The target is primosomal replication protein N, from Pseudomonadota, a protein involved in restarting bacterial DNA replication.

Target sequence: MSRRTLGTNLLVIDGEVVQIETLRYTPAGIPLLSFVLRHLSEQVEAGMQRRVECDVNAMVMGPLAEKSQSIKVGEFVKASGFLAKRSLKSTQLVMHINTLDAI

Starting design, a 93-residue minibinder: QTLEELVEEAIEYIKETDEPNKDEKIAFLKNLAEFAKEDGKEEKLKSIIESKGKEKFSKKLAKLFEPKEGDGNYMTKEQYKEFQKEVIKALAQ

Predicted structure:
């Protein structure tokens, strides 16, 4: 049942890097990089224009994390990935990035 | 046998098991072997693997390495080096 009905989970967003942490490691030794993206856009919702401003907690793991550690606060990036909870007990979401490009 | 050969044999053993977190265990072992070479512990780690054999070594490694789900106690580079030292010390016992 669940295998056949597994959903999609894709987020594509751009924003300004407003915080970035130093590279850290899981117990397995997998590098990870955490940062915050400040997003600004205008969207159409219910036929009306809406300004959207939000900060997105983001992280990247593995080789991409190592490649991305040179990113600086103030840079604009376009990211794609998926959303997951910060922890099993948390309601806070974190974007797990699969692709990350300067724009 | 070299440390690299012993590590590859242990990795192949882990791949053949039906245990969870195989990929994390394999990554951990690869990183531990690399650390041992850099920290001057290569012969010590070789001796541990040789004396225990790949099955017992893999089981003891799994007990000492229990990855936390999801949110992790993520370590700085320095903290991770200390963690690796403690693992080698515990494996020697």
């Amino acid at each position: 049942m669940s295998r056949r009905t597994l959903g999609t989970n894709l987020l594509v967003i751009d924003g300004e890097v407003v915080q970035i942490e130093t590279l850290r490691y899981t117990p397995a030794g997998i590098p990870l990089l955490s940062f915050v993206l400040r997003h600004l856009s205008e969207q159409v919702e219910a036929g009306m224009q809406r300004r959207v401003e939000c900060d997105v907690n983001a992280m990247v793991m593995g080789p991409l994390a190592e490649k991305s550690q040179s990113i600086k606060v103030g840079e604009f990036v376009k990211a794609s990935g998926f959303l997951a909870k910060r922890s099993l007990k948390s309601t806070q979401l974190v974007m797990h990035i699969n692709t990350l490009d300067a724009i | 046998q070299t440390l690299e050969e012993l590590v590859e044999e242990a990795i192949e053993y882990i791949k053949e098991t039906d245990e969870p977190n195989k990929d994390e265990k394999i990554a951990f072992l690869k990183n531990l072997a690399e650390f041992a070479k850099e920290d001057g512990k290569e012969e010590k780690l070789k001796s541990i693997i040789e004396s225990k054999g790949k099955e017992k070594f893999s089981k003891k490694l799994a007990k000492l390495f229990e990855p936390k789900e999801g949110d992790g106690n993520y370590m700085t580079k320095e903290q991770y080096k200390e963690f690796q030292k403690e693992v080698i010390k515990a494996l020697a016992q």

The site centers on a strand-and-loop stretch of the target running from R24 to L32, with M59 and a second loop, R86 to K89, nearby. All structures and outcomes here are computed rather than measured, so every statement about binding is a prediction.

## Round 1: positions 28, 71 and 77

Swapping F to P at position 28, D to F at position 71 and K to M at position 77 is predicted to be strongly deleterious. The original side chains rest against target A28, R86 and Y25, respectively, but the variant has no reliable docking. Proline may disrupt helix 2, though its effect cannot be separated from the others.

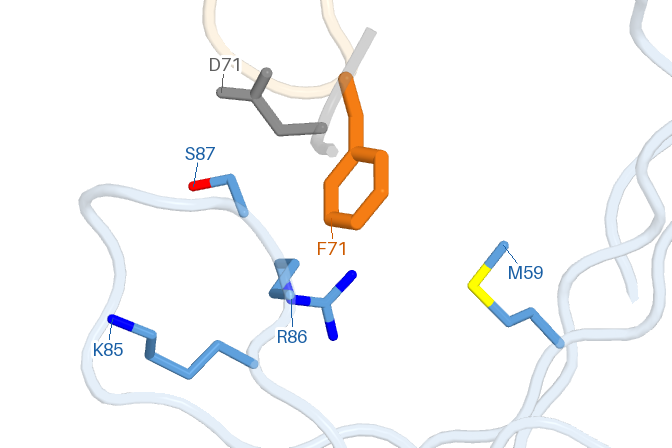
D to F at position 71 near target M59, R86 and S87, with the old side chain gray, the new one orange and target residues blue. These views use one predicted model apiece and draw its polar contacts as dashes; the text goes by what most predictions agree on, which may be fewer bonds.

## Round 2: positions 74 and 75

Changing Y to P at position 74 and M to L at position 75 is predicted to weaken binding. In this binder loop, Y74 lies against target R24, T26 and L32, while proline reaches only R24. Leucine keeps the backbone hydrogen bond to target Y25 but loses methionine's contact with P27. Reduced packing is the likely cost.

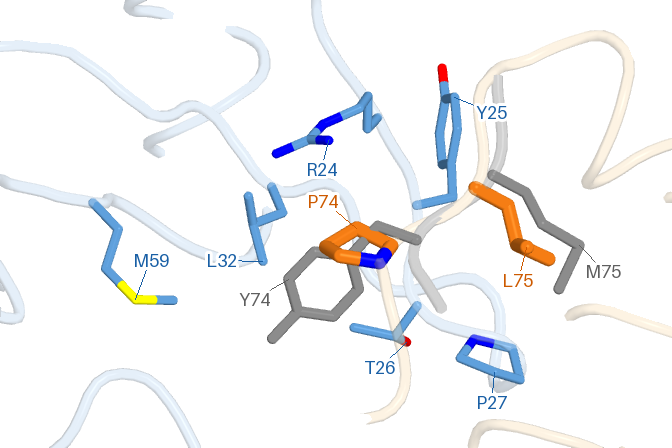
Y to P at position 74 and M to L at position 75, with target R24, Y25, T26, P27 and L32.

## Round 3: positions 31, 69 and 80

Together, N to L at position 31, E to V at position 69 and Y to E at position 80 are predicted to weaken binding sharply. Binder N31 hydrogen-bonds to the backbone of target A28, E69 touches L88, and Y80 covers Y25, P27 and G29. The variant cannot be placed with confidence. Leucine's side chain cannot hydrogen-bond, and glutamate may suit that largely nonpolar patch poorly.

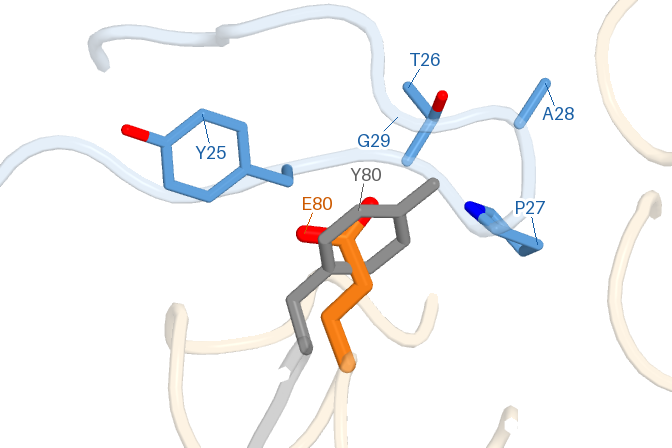
Y to E at position 80, beside target Y25, P27 and G29.

## Round 4: positions 28 and 83

The pairing of F to Y at position 28 with F to L at position 83 is predicted to be highly deleterious. The phenylalanines sit against target A28 and P27, respectively. Both swaps look conservative, yet no dependable pose emerges, suggesting a tight fit at one or both positions.

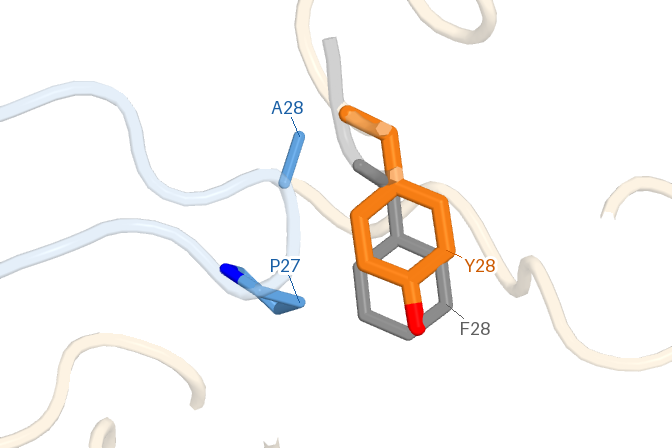
F to Y at position 28, beside target P27 and A28.

## Round 5: positions 24, 73 and 75

With E to K at position 24, N to T at position 73 and M to E at position 75, binding is predicted to weaken greatly. In the baseline, E24 meets target A28, N73 grazes Y25, and M75 lies against P27. The variant's placement is uncertain, but putting a charge where methionine meets a proline ring is plausibly costly.

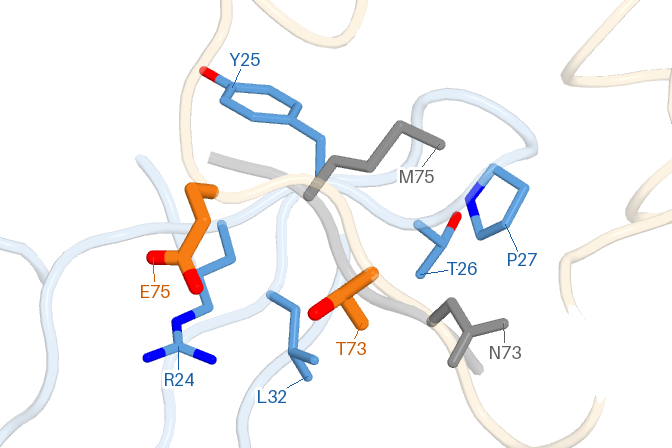
M to E at position 75 and N to T at position 73, near target Y25, T26 and P27.

## Round 6: positions 27, 76 and 77

The swaps A to R at position 27, T to V at position 76 and K to R at position 77 are predicted to be strongly deleterious. Binder A27 only brushes target A28, while T76 skims Y25 and K77 rests on it. With no trustworthy pose for the variant, the contacts leave the cause open.

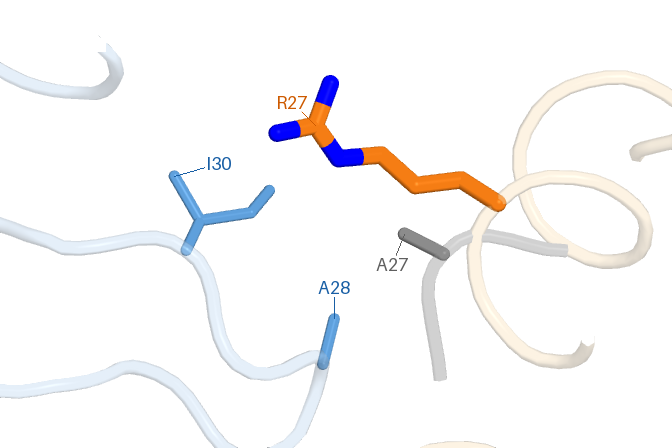
A to R at position 27 near target A28 and I30, with the variant laid onto the earlier design's pose.

## Round 7: positions 24 and 68

Swapping E to L at position 24 and K to M at position 68 is predicted to strengthen binding. Glutamate rests on target A28, whereas leucine lightly touches A28 and I30. Methionine, in helix 4, reaches target P27, where lysine has no lasting contact. Binder E69 also gains contact with P27 and a hydrogen bond to the A28 backbone, and G70 forms a backbone hydrogen bond with target L88. Nonpolar side chains probably suit this nonpolar turn better than charged ones. Both swaps enter the baseline.

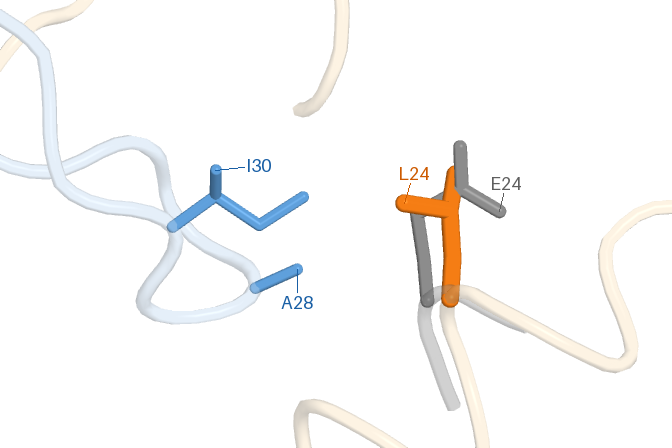
E to L at position 24, beside target A28 and I30.

## Round 8: positions 78 and 80

In helix 5, E to K at position 78 and Y to L at position 80 are predicted to be beneficial. Position 78 has no stable target contact either way. Leucine stays against target Y25 and G29 but gives up tyrosine's contact with P27 and its hydrogen bonds to the target backbone. Binder E69 also loses its new contacts. These losses do not explain the gain, but both swaps carry forward.

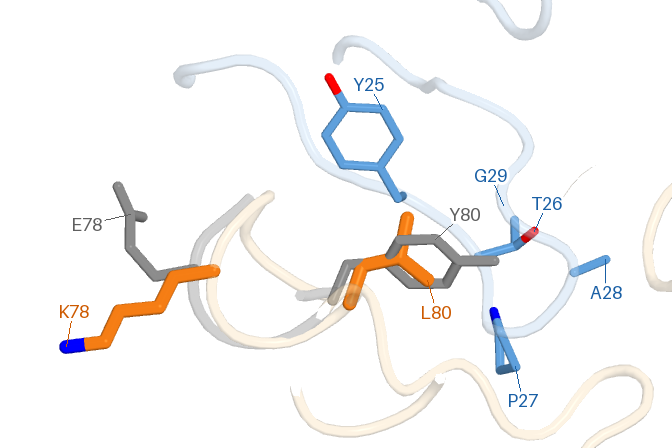
Y to L at position 80 and E to K at position 78, with target Y25, P27 and G29.

## Round 9: positions 28, 71 and 77

Combining F to Y at position 28, D to F at position 71 and K to R at position 77 is predicted to weaken binding severely. In the baseline, F28 meets target A28, D71 grazes P27 and S87, and K77 lies along Y25. The variant has no convincing docking. Each swap has appeared in an earlier losing combination, so none can be singled out.

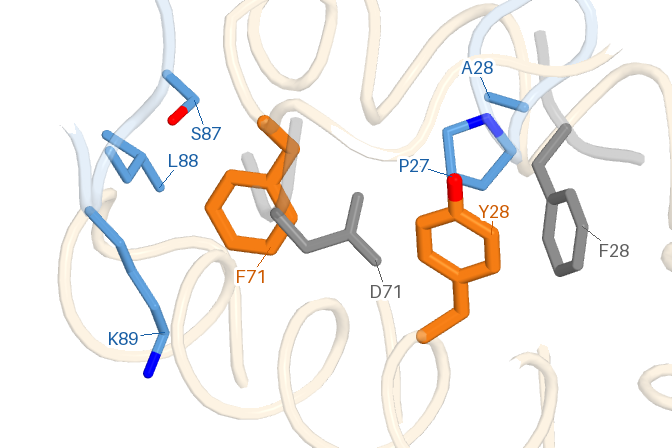
D to F at position 71 and F to Y at position 28, with target P27, A28 and S87 to K89.

## Round 10: positions 10, 27 and 74

The set A to F at position 10, A to I at position 27 and Y to W at position 74 is predicted to strengthen binding. Position 10 stays clear of the target. Isoleucine reaches target I30, where alanine only brushes A28. Tryptophan keeps tyrosine's contacts with target T26, L32 and M59, loses R24, and lies against R86 instead of hydrogen-bonding to its backbone.

Binder L24 settles onto target A28, and E69 hydrogen-bonds to T26 and the A28 backbone, while N31 loses contact with G29. Larger nonpolar side chains may fill the interface better, though the credit cannot be divided. All three swaps join the baseline.

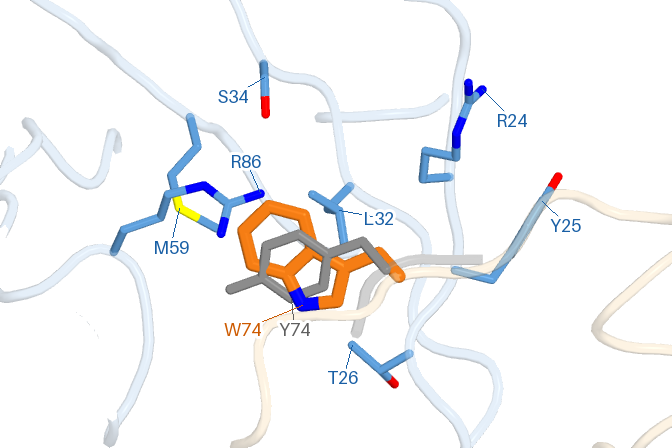
Y to W at position 74, among target R24, T26, L32, M59 and R86.

## Round 11: positions 24 and 28

In helix 2, L to P at position 24 and F to V at position 28 are predicted to be strongly deleterious. Proline loses leucine's contact with target A28. Valine keeps A28 but misses P27, which phenylalanine reaches in this baseline. Binder E69 loses its hydrogen bonds. New contacts, including a salt bridge from binder D71 to target R86, apparently do not compensate.

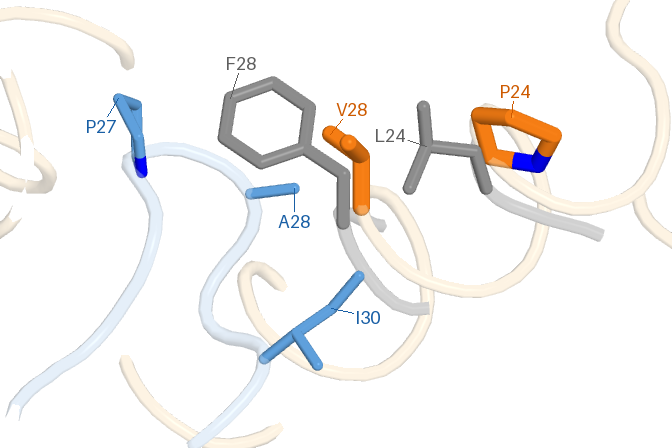
F to V at position 28 and L to P at position 24, beside target P27, A28 and I30.

## Round 12: positions 28 and 77

Changing F to L at position 28 and K to R at position 77 is predicted to weaken binding. Arginine rests on target Y25 as lysine does. Leucine retains target A28 but not P27, and binder L24 comes off A28. Binder F65 now touches P27, seemingly without replacing the lost packing.

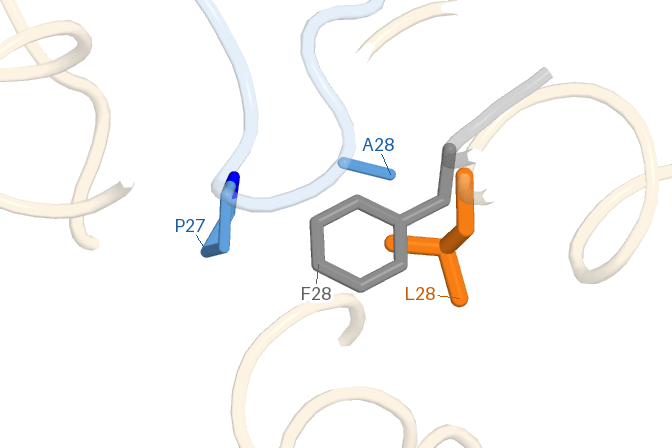
F to L at position 28, beside target P27 and A28.

## Round 13: positions 24, 72 and 83

With L to Y at position 24, G to S at position 72 and F to Y at position 83, binding is predicted to weaken substantially. Position 24 moves from target A28 to I30, serine loses glycine's faint contact with R86 and S87, and position 83 stays on P27. Binder F65 leaves A28, and E69 loses its hydrogen bonds. The added bulk may unsettle the fit around the turn.

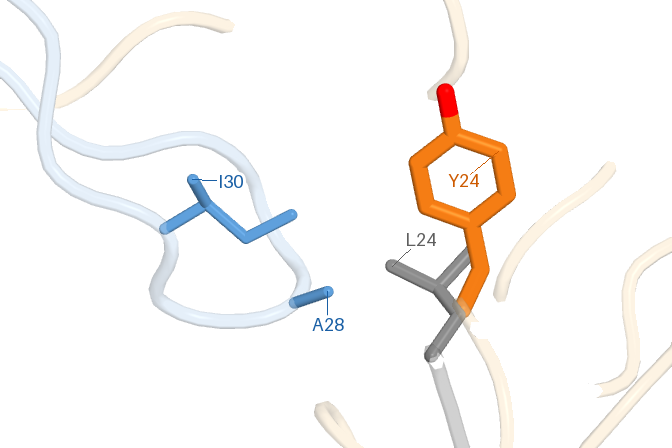
L to Y at position 24, beside target A28 and I30.

## Round 14: positions 70 and 74

The swaps G to V at position 70 and W to Q at position 74 are predicted to be deleterious. Valine loses glycine's backbone hydrogen bond to target L88, perhaps because the loop needs glycine's flexibility. Glutamine keeps target L32 and gains R24 but gives up T26, M59 and R86. As in round 2, this surface seems to prefer a broad ring.

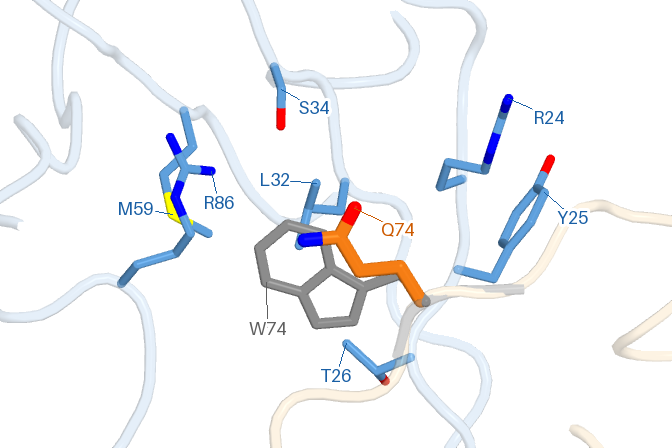
W to Q at position 74, among target R24, T26, L32, M59 and R86.

## Round 15: positions 28 and 77

Pairing F to L at position 28 with K to L at position 77 is predicted to weaken binding. Position 77 stays on target Y25, while position 28 again keeps A28 and loses P27, even as binder F65 and L80 reach that proline. The resemblance to round 12 points toward the missing phenylalanine, although lysine is also replaced both times.

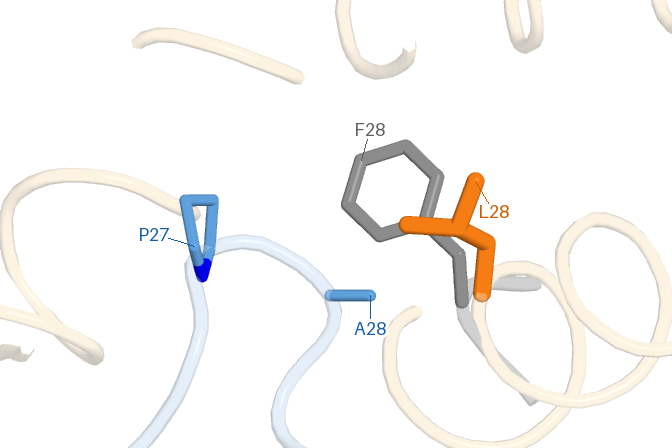
F to L at position 28, with target P27 and A28.

## Round 16: positions 70, 76 and 83

Together, G to Q at position 70, T to Q at position 76 and F to E at position 83 are predicted to be highly deleterious. The backbone hydrogen bond to target L88 disappears, position 76 goes from resting on R24 to skimming T22 through Y25, and glutamate loses phenylalanine's contact with P27. The binder shifts, and L24, F28 and L80 each lose packing, suggesting that the whole interface loosens.

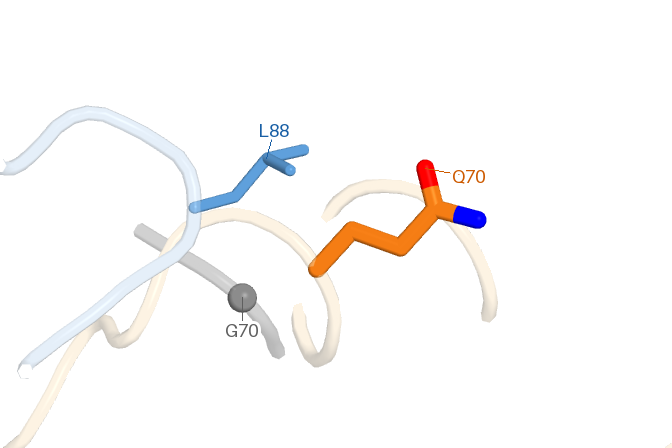
G to Q at position 70, beside target L88.

## What the target wants

The best design comes from round 10 and carries the swaps of rounds 7, 8 and 10. It has a confidently modelled interface and is predicted to bind far more strongly than the start.

Final sequence: QTLEELVEEFIEYIKETDEPNKDLKIIFLKNLAEFAKEDGKEEKLKSIIESKGKEKFSKKLAKLFEPMEGDGNWMTKKQLKEFQKEVIKALAQ

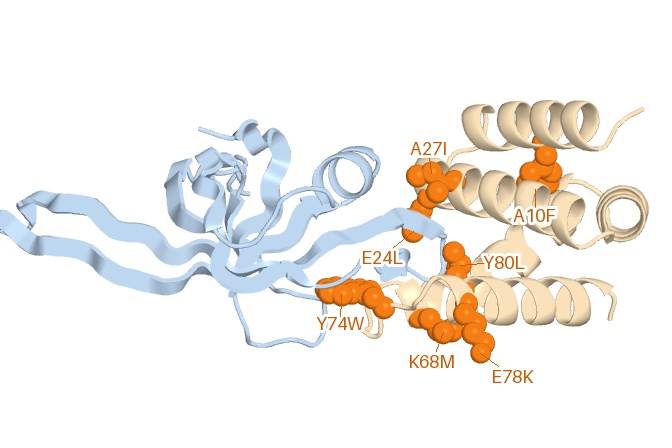
The final complex, with the target pale blue, the binder pale orange and side chains that differ from the start as orange spheres.

The predictions favor a nonpolar cradle for the target's P27 to I30 turn, built from binder L24, I27, F28, F65, M68, M75, L80 and F83. They also favor a large aromatic at position 74, against target T26, L32, M59 and R86, and glycine at position 70, whose backbone bonds to target L88.

Polar contacts complete the modelled fit. Binder N31 and E69 hydrogen-bond to the target A28 backbone, E69 also to T26, and the M75 backbone to Y25, while D71 forms a salt bridge with K89.

The predictions disfavor proline in helix 2, charges at positions 75 and 83, smaller side chains at 74, and replacing F28, G70, K77 or F83. Because every swap is tested alongside others, these preferences remain inferences from combinations.